Tuning a nanobody against an aphid DUF4806 protein

The target is a DUF4806 domain-containing protein from Aphidinae, or possibly one domain of it: MDNRSNSAFPQPKLPASLVDLLPINSNKTLYAVESLLQVEGCIKNKEELVKDFLLLKIGNRHNSLNSAVTAIFDLCFERSYASIFSYHGKTKKSFKALGIFQVMQDTLSGRVNSPQDTDTITKVIINILKHAKK

The starting nanobody, numbered sequentially rather than by an antibody scheme, is: QVQLVESGGGLVQAGDSLRLSCAASGRTSDLYQIGWFRQAPGKERERVASINWDDGDTDYADSVKGRFTISRDNAKRTLYLQMNTLKPEDTAVYYCAAASLSLKQYWGQGTQVTVSS

Modelled complex:
């Protein structure tokens, strides 16, 4: 609804598949990914495409939620680029506001059985962002 | 939180020039794109010009190329639209708008530009 009225800013040239932009390593790539997740009329289909890709890549190899979150993060972002974010975005750009972060959470939802698991995801992300300097 | 405030609109005659200003305040480091949009009565809002906050790349609608120039003053956090050779079809409410990397959008209140024939 709002996304369609606001697609008027210039859009980057986009590859045939959104997953070809992963891992995100620049502002240009991030803008492209976020734009594809919100601008098209089939927003849900593009989110499902990314989710299915992420599920395929991590498979059943990760025994802990911490390990799964870390693997999903590394599929989506280069650590060096991620240094521009903090989780809440008080002094840096907000990570929690990203559409791709919602897709990461959706991908992990099958591993979430309690509010404690949700807290674990947040804590792992905060830790990764703190150590993403460089 | 970014606030955008436009100024400089008014009534002018065809062929005149006018300069719009947009003062940006708050967390302007969050911005990735900023630009000018316009909406004439009974028409859809359209992009007029934009500038990329990171690299300064500009983009213009075909209808204004060669007549309008977008620029910014980094020190004042101010965006400008220089509008030359104005035509009656340029009559609209002009909005300053911006987007972050997460596509959060910020809009100004708009300033009226009226070009009489």
């Amino acid at each position: 609804m709002d996304n369609r009225s606001n697609s008027a800013f210039p859009q980057p040239k986009l590859p045939a598949s959104l997953v070809d932009l992963l891992p995100i390593n620049s502002n240009k790539t991030l803008y492209a990914v976020e734009s594809l997740l919100q601008v098209e009329g089939c927003i849900k289909n593009k989110e499902e495409l990314v989710k299915d890709f992420l599920l395929l890549k991590i498979g059943n190899r990760h025994n802990s939620l911490n390990s799964a979150v870390t693997a999903i993060f590394d599929l989506c972002f280069e650590r060096s680029y991620a240094s521009i974010f903090s989780y809440h975005g008080k002094t840096k750009k907000s990570f929690k506001a990203l559409g791709i972060f919602q897709v990461m959470q959706d991908t992990l939802s099958g591993r979430v059985n309690s509010p404690q698991d949700t807290d674990t995801i947040t804590k792992v992300i905060i830790n990764i962002l703190k150590h993403a300097k460089k | 939180q970014v606030q955008l405030v436009e100024s400089g609109g008014g009534l002018v005659q065809a062929g005149d020039s006018l300069r719009l200003s947009c003062a940006a305040s708050g967390r302007t480091s969050d911005l990735y794109q900023i630009g000018w949009f316009r909406q004439a009565p009974g028409k859809e809002r359209e992009r007029v010009a934009s500038i990329n906050w990171d690299d300064g790349d500009t983009d213009y609608a075909d209808s204004v190329k060669g007549r309008f120039t977008i620029s910014r003053d980094n020190a004042k956090r101010t965006l400008y639209l220089q509008m030359n050779t104005l035509k009656p079809e340029d009559t609209a409410v002009y909005y300053c708008a911006a987007a972050s990397l997460s596509l959060k959008q910020y809009w100004g209140q708009g300033t009226q530009v009226t070009v009489s024939s």

Every structure here is a computer model, and every binding outcome is predicted from such models rather than measured.

Binder Asp30, in CDR1, only grazes target Lys93. What happens when D30L replaces its charge with a hydrophobic side chain?

Result: The mutant severely underperforms its parent, the starting design, in silico. No reliable pose emerges, so there are no new contacts to inspect. An acid may suit this spot beside a lysine, though so faint a contact hardly explains so large a loss.

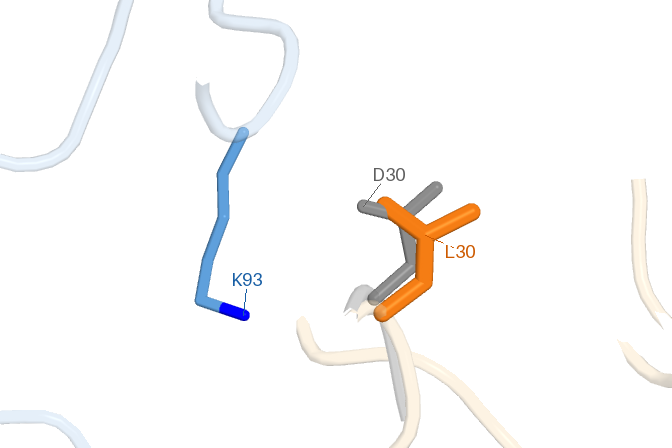
The D30L swap beside target Lys93, with the old side chain gray, the new one orange and the target residue blue. Throughout, dashed lines are the polar contacts of just the one model drawn; a bond that most other predictions lack is treated as absent in the text.

Binder Gln33, in CDR1, rests against target Phe9 and Tyr31, while Ser102, in CDR3, meets target Ala97. How do Q33I and S102R fare together?

Result: The pair is predicted to diminish binding sharply, and the complex cannot be modeled with confidence. Arginine may be too bulky for the serine's place, or branched isoleucine may fit poorly against the rings. Either swap could be responsible.

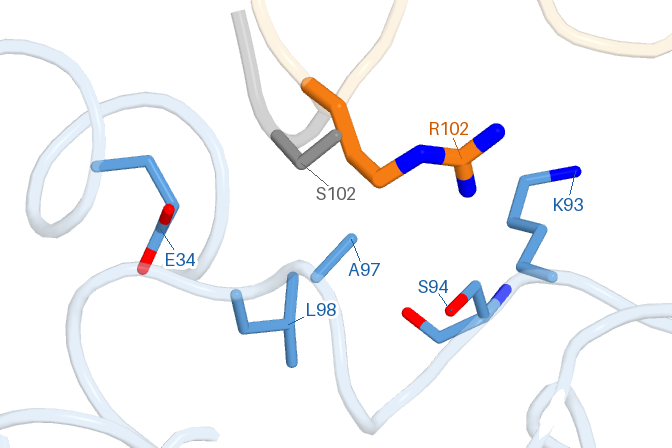
The S102R swap among target Glu34, Lys93, Ser94, Ala97 and Leu98.

Ser100, in the binder's CDR3, brushes target Tyr31. What does an aromatic ring do here, in S100F?

Result: This mutant underperforms the parent in silico, and its placement on the target is uncertain. Perhaps the loop needs a small or polar residue here to hold its shape.

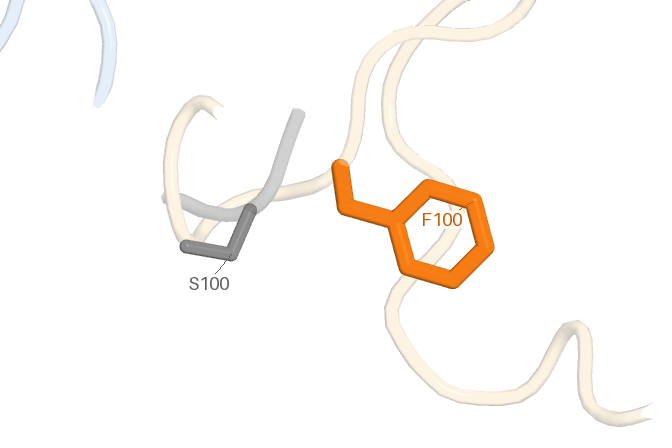
The S100F swap, with no target residue near enough to draw.

Binder Asp59, in CDR2, lies against target Pro10, and Leu101, in CDR3, nestles among target Asn27, Leu30 and Lys93. What follows when D59I removes one acid and L101D introduces another?

Result: Predicted binding is greatly diminished, with no dependable pose. Burying a carboxylate beside target Leu30 would plausibly be costly, since it must shed water, but D59I may share the blame.

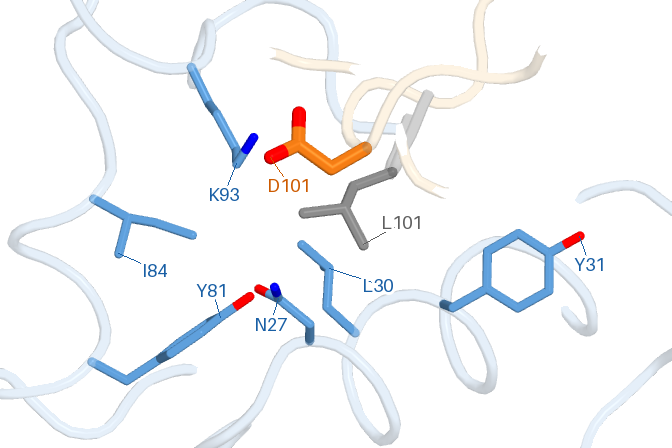
The L101D swap, overlaid on the parent's pose, with target Asn27, Leu30, Tyr31, Tyr81, Ile84 and Lys93.

Binder Gly35, at the end of CDR1, makes only glancing contact with target Phe9. How does the design respond when G35L gives it a side chain?

Result: It underperforms by a wide margin in silico and finds no convincing bound arrangement. The space above the glycine may be what leaves room for the target's ring.

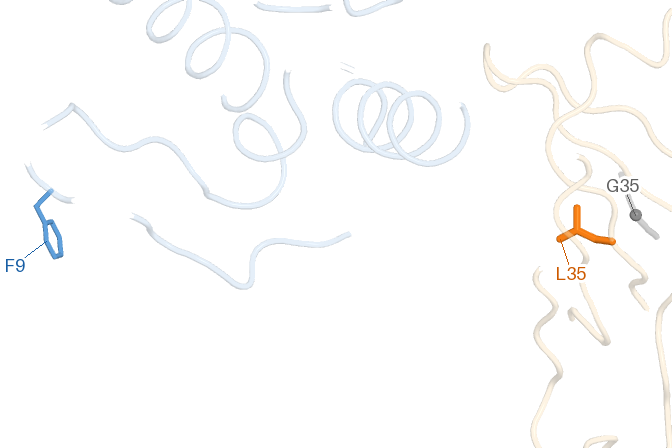
The G35L swap next to target Phe9.

Binder Ile34, in CDR1, and binder Ala97, in CDR3, also sit at the fringe of target Phe9. What is the effect of I34M with A97N?

Result: These swaps are predicted to diminish binding substantially, leaving the pose unresolved. A polar amide may be a poor neighbor for the phenyl ring, or methionine may disturb the nanobody's core.

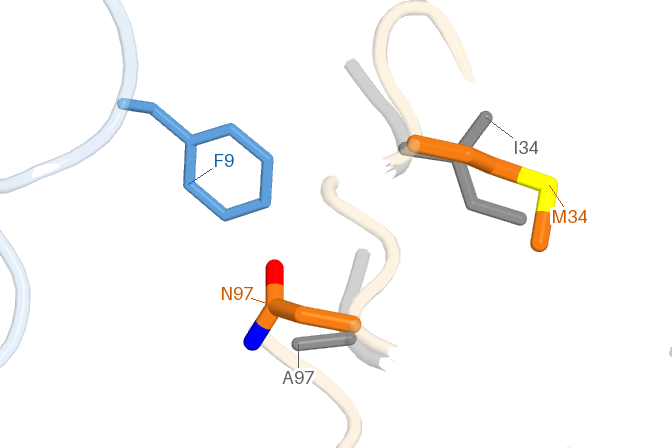
The A97N and I34M swaps, overlaid on the parent's pose, near target Phe9.

Binder Asp54, in CDR2, forms a hydrogen bond with target Asn27. What comes of reversing its charge with D54K?

Result: The mutant heavily underperforms in silico, without a trustworthy pose. Lysine's side chain cannot accept a hydrogen bond as aspartate's can, and its positive charge may be repelled by target lysines such as Lys93.

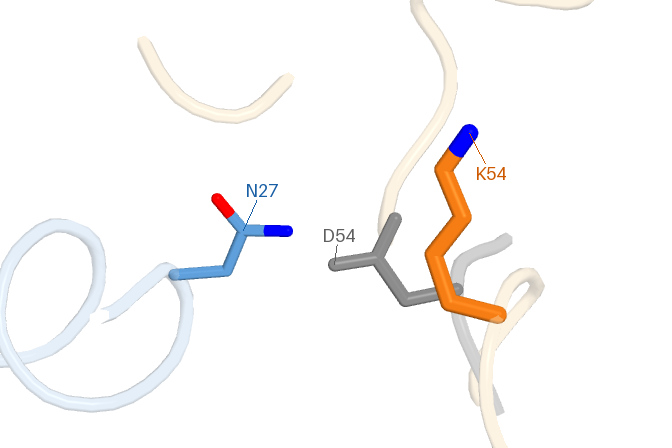
The D54K swap beside target Asn27.

The parent is still the starting design, with its Gln33 against target Phe9 and Tyr31. How does Q33Y alone compare?

Result: The swap is predicted to boost binding, and this mutant becomes the parent. Binder Tyr33 keeps both contacts and adds target Pro10. Its broad, flat ring probably covers this patch of aromatic and proline rings better than a flexible amide does.

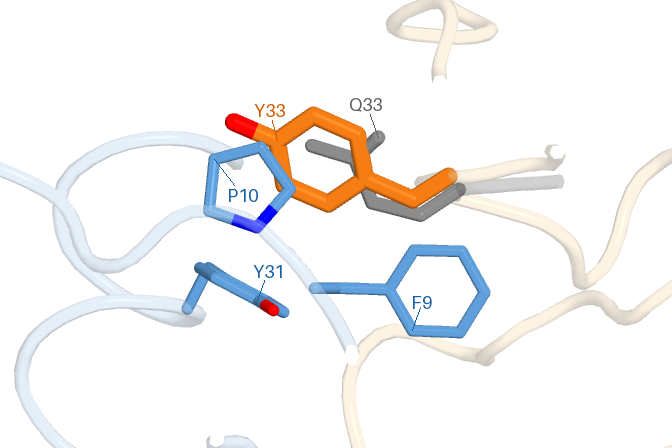
The Q33Y swap with target Phe9, Pro10 and Tyr31.

Binder Asn52, in CDR2, has no lasting contact with the target, while Leu103, in CDR3, leans on a target helix at Tyr31, Glu34 and Gln38. What do N52L and L103M do together?

Result: The mutant greatly underperforms the new parent in silico. Leu52 finds no steady partner, and Met103 adds target Ser35. Elsewhere, binder Asp30 and Leu31 gain hydrogen bonds and binder Arg47 meets target Pro10. However, binder Arg27 loses its bonds to the backbone of target Lys90 and Lys92, and binder Ser50 leaves target Phe9. These mixed changes do not clearly explain the size of the drop.

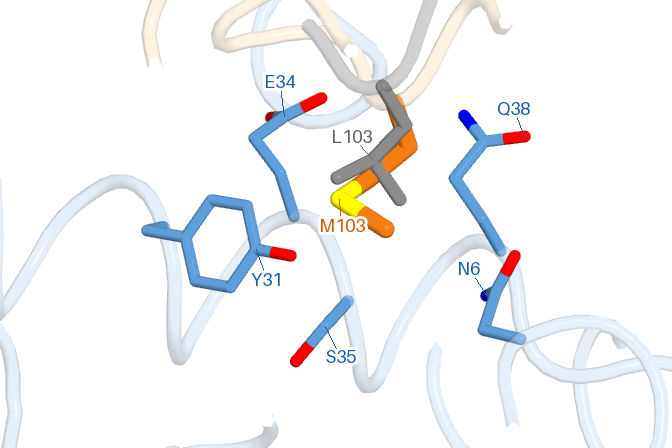
The L103M swap with target Asn6, Tyr31, Glu34, Ser35 and Gln38.

What if binder Leu103, against the same helix residues, changes only its branching through L103I?

Result: Predicted binding is essentially unchanged, and the parent stays. Ile103 keeps the helix contacts and adds target Ser35. Binder Arg47 picks up target Pro10, while binder Ser102 lets go of target Ala97. The helix seems to accept either aliphatic shape at this size.

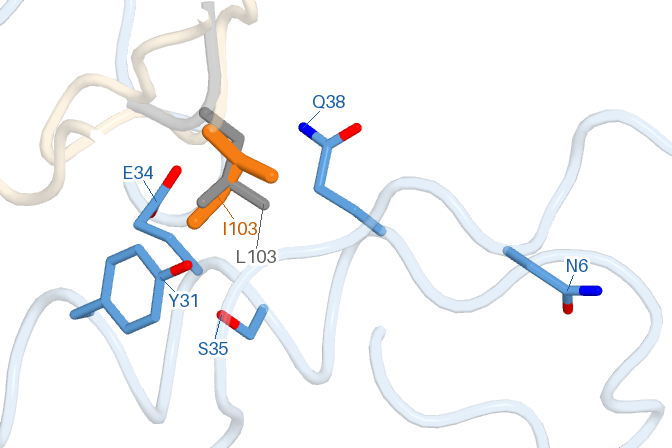
The L103I swap with target Asn6, Tyr31, Glu34, Ser35 and Gln38.

Binder Leu101 touches target Asn27, Leu30 and Lys93, with binder Leu103 farther along the helix. How does the combination of L101I and L103W perform?

Result: It underperforms the parent in silico. Trp103 spreads onto target Gln11 and Ser35, but Ile101 loses target Lys93, and binder Ser102 trades its contact with target Ala97 for a backbone hydrogen bond to target Gln38. One or both swaps may nudge CDR3 away from the target loop bearing Lys93 and Ala97.

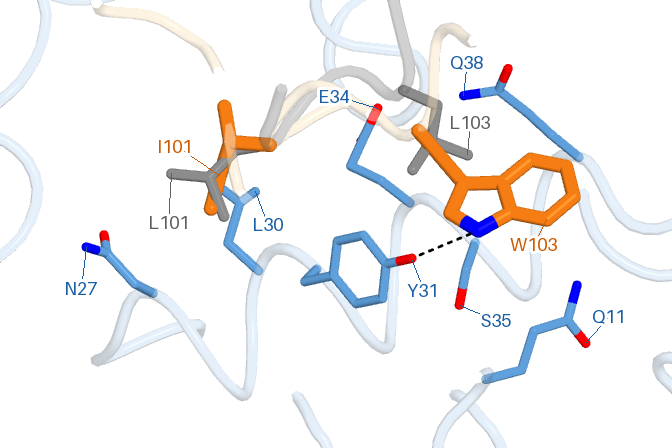
The L103W and L101I swaps with target Gln11, Asn27, Leu30, Tyr31, Glu34, Ser35 and Gln38.

Binder Ser29, in CDR1, hydrogen bonds through its backbone to target Lys93, and Ala99, in CDR3, touches target Phe9. Where do S29A and A99Q lead?

Result: This mutant outperforms the parent in silico, and both swaps carry forward. Ala29 keeps the backbone bond and settles against target Lys92, while Gln99 retains Phe9 and hydrogen bonds to target Tyr31. Binder Asp30 and Leu31 gain bonds to target Ser94 and Lys93, respectively, and binder Arg27 exchanges its bonds to the target backbone at Lys90 and Lys92 for one at His88. The gain could come from glutamine's polar reach, a reseated CDR1, or both.

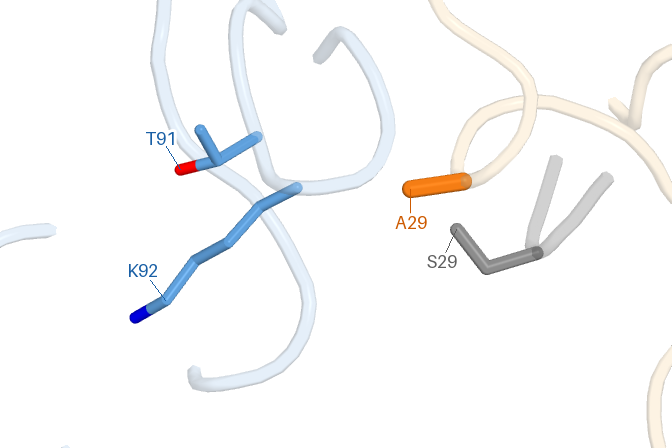
The S29A swap near target Thr91 and Lys92.

In this parent, binder Leu103 still meets target Tyr31, Glu34 and Gln38, and Gln105, also in CDR3, skims target Phe9. What happens with L103M and Q105N?

Result: The pair is predicted to diminish binding. Met103 again adds target Ser35, and the shorter Asn105 has no stable target contact. Binder Asp54 and Gln99 gain packing against target Asn27 and Tyr31, respectively. Yet binder Ala29 leaves target Lys92, and target Lys93 loses both its bond to binder Leu31 and a salt bridge with Asp54. A looser hold on that loop may outweigh the added packing.

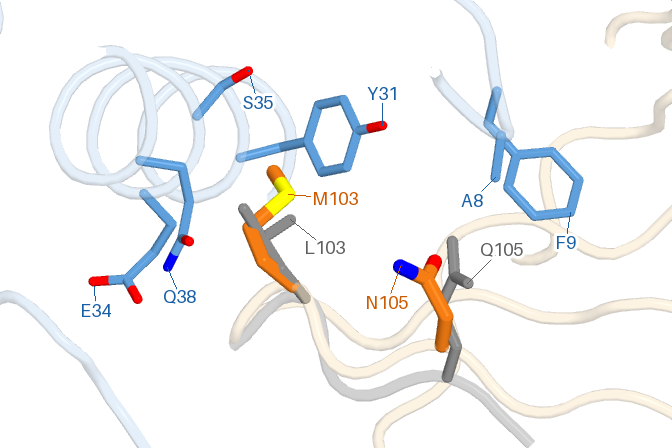
The L103M and Q105N swaps with target Ala8, Phe9, Tyr31, Glu34, Ser35 and Gln38.

Binder Asn52 still lacks a steady partner, and Leu103 still lies on the target helix. How do N52L and L103M behave in a parent that now has Ala29 and Gln99?

Result: The mutant underperforms in silico, by less than this pair did against the earlier parent. Leu52 stays unengaged, Met103 reaches target Ser35, and binder Leu31 loses its backbone bond to target Lys93. Every mutant with Met103 has lost ground, suggesting that flexible methionine fits less well, although it is never tested alone.

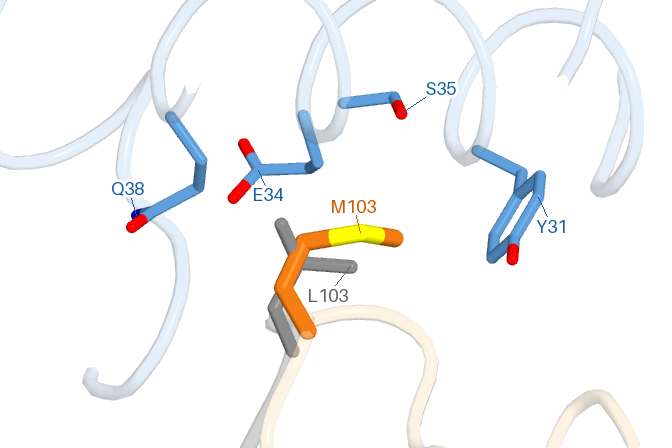
The L103M swap against target Tyr31, Glu34, Ser35 and Gln38.

Neither Asn52 nor Asp55, both in the binder's CDR2, touches the target consistently. What does N52L do when paired with D55E?

Result: Together they are predicted to boost binding, and both are kept. Glu55 hydrogen bonds to target Asn27 as binder Asp54 gives up its own bond there, and binder Arg47 meets target Pro10. Glutamate's extra methylene probably supplies the reach. Leu52 still makes no steady contact, but an indirect contribution cannot be excluded.

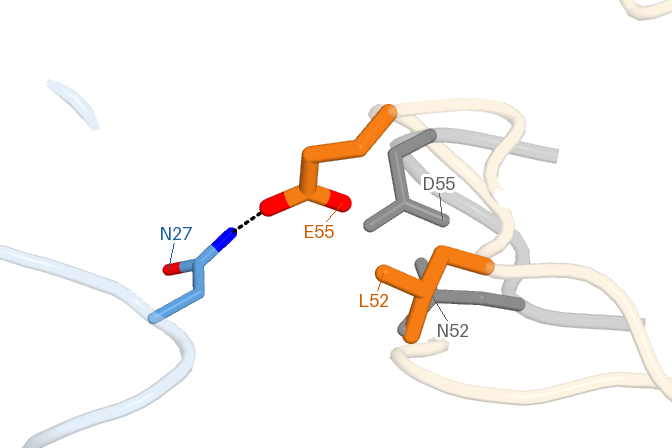
The D55E and N52L swaps with target Asn27.

The best design overall carries S29A, Q33Y, N52L, D55E and A99Q. It far outperforms the starting nanobody in silico, and its interface is modeled with confidence. Its sequence is: QVQLVESGGGLVQAGDSLRLSCAASGRTADLYYIGWFRQAPGKERERVASILWDEGDTDYADSVKGRFTISRDNAKRTLYLQMNTLKPEDTAVYYCAAQSLSLKQYWGQGTQVTVSS

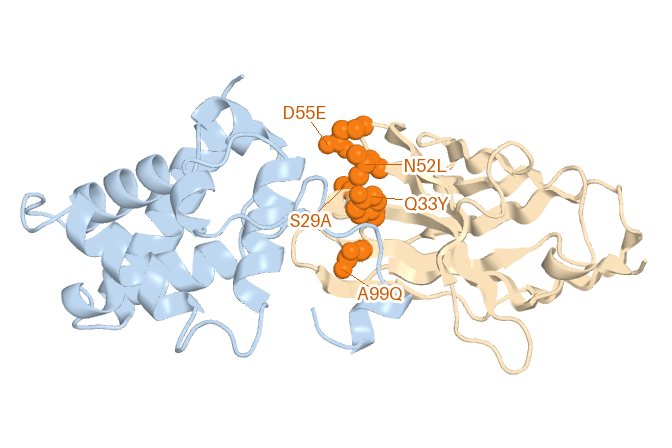
The whole final complex, with the target pale blue, the binder pale orange and the side chains that differ from the start as orange spheres.

The predictions favor a binder that covers target Phe9, Pro10 and Tyr31. A tyrosine at binder position 33 is the only improvement traced to a single swap. Binder Phe37, Ser50, Ala97 and Gln99 complete the surroundings of Phe9, with the glutamine also bonding to Tyr31, while binder Arg47 and Asp59 meet Pro10. Framework residues Arg45 and Trp107 engage target Ser7. Along the target helix, the models favor medium-sized aliphatic side chains in CDR3: leucine at 101 and leucine or isoleucine at 103, with small serines at 100 and 102.

Around the target's lysine-rich loop, the models favor backbone hydrogen bonds and acidic partners. Binder Ala29 and Leu31 hold target Lys93 through their backbones, binder Asp54 forms a salt bridge with it, and binder Asp30 bonds to the backbone of target Ser94. A longer acid at binder position 55 reaches target Asn27.

The predictions argue against bulk at binder positions 35 and 100, leucine at 30 and a positive charge at 54. Less certainly, because they appear only in pairs, they also disfavor binder Ile33, Asn97, Asp101, Arg102, Met103 and Trp103. Extra contact with the helix does not by itself improve predicted binding, particularly when the hold on target Lys93 loosens.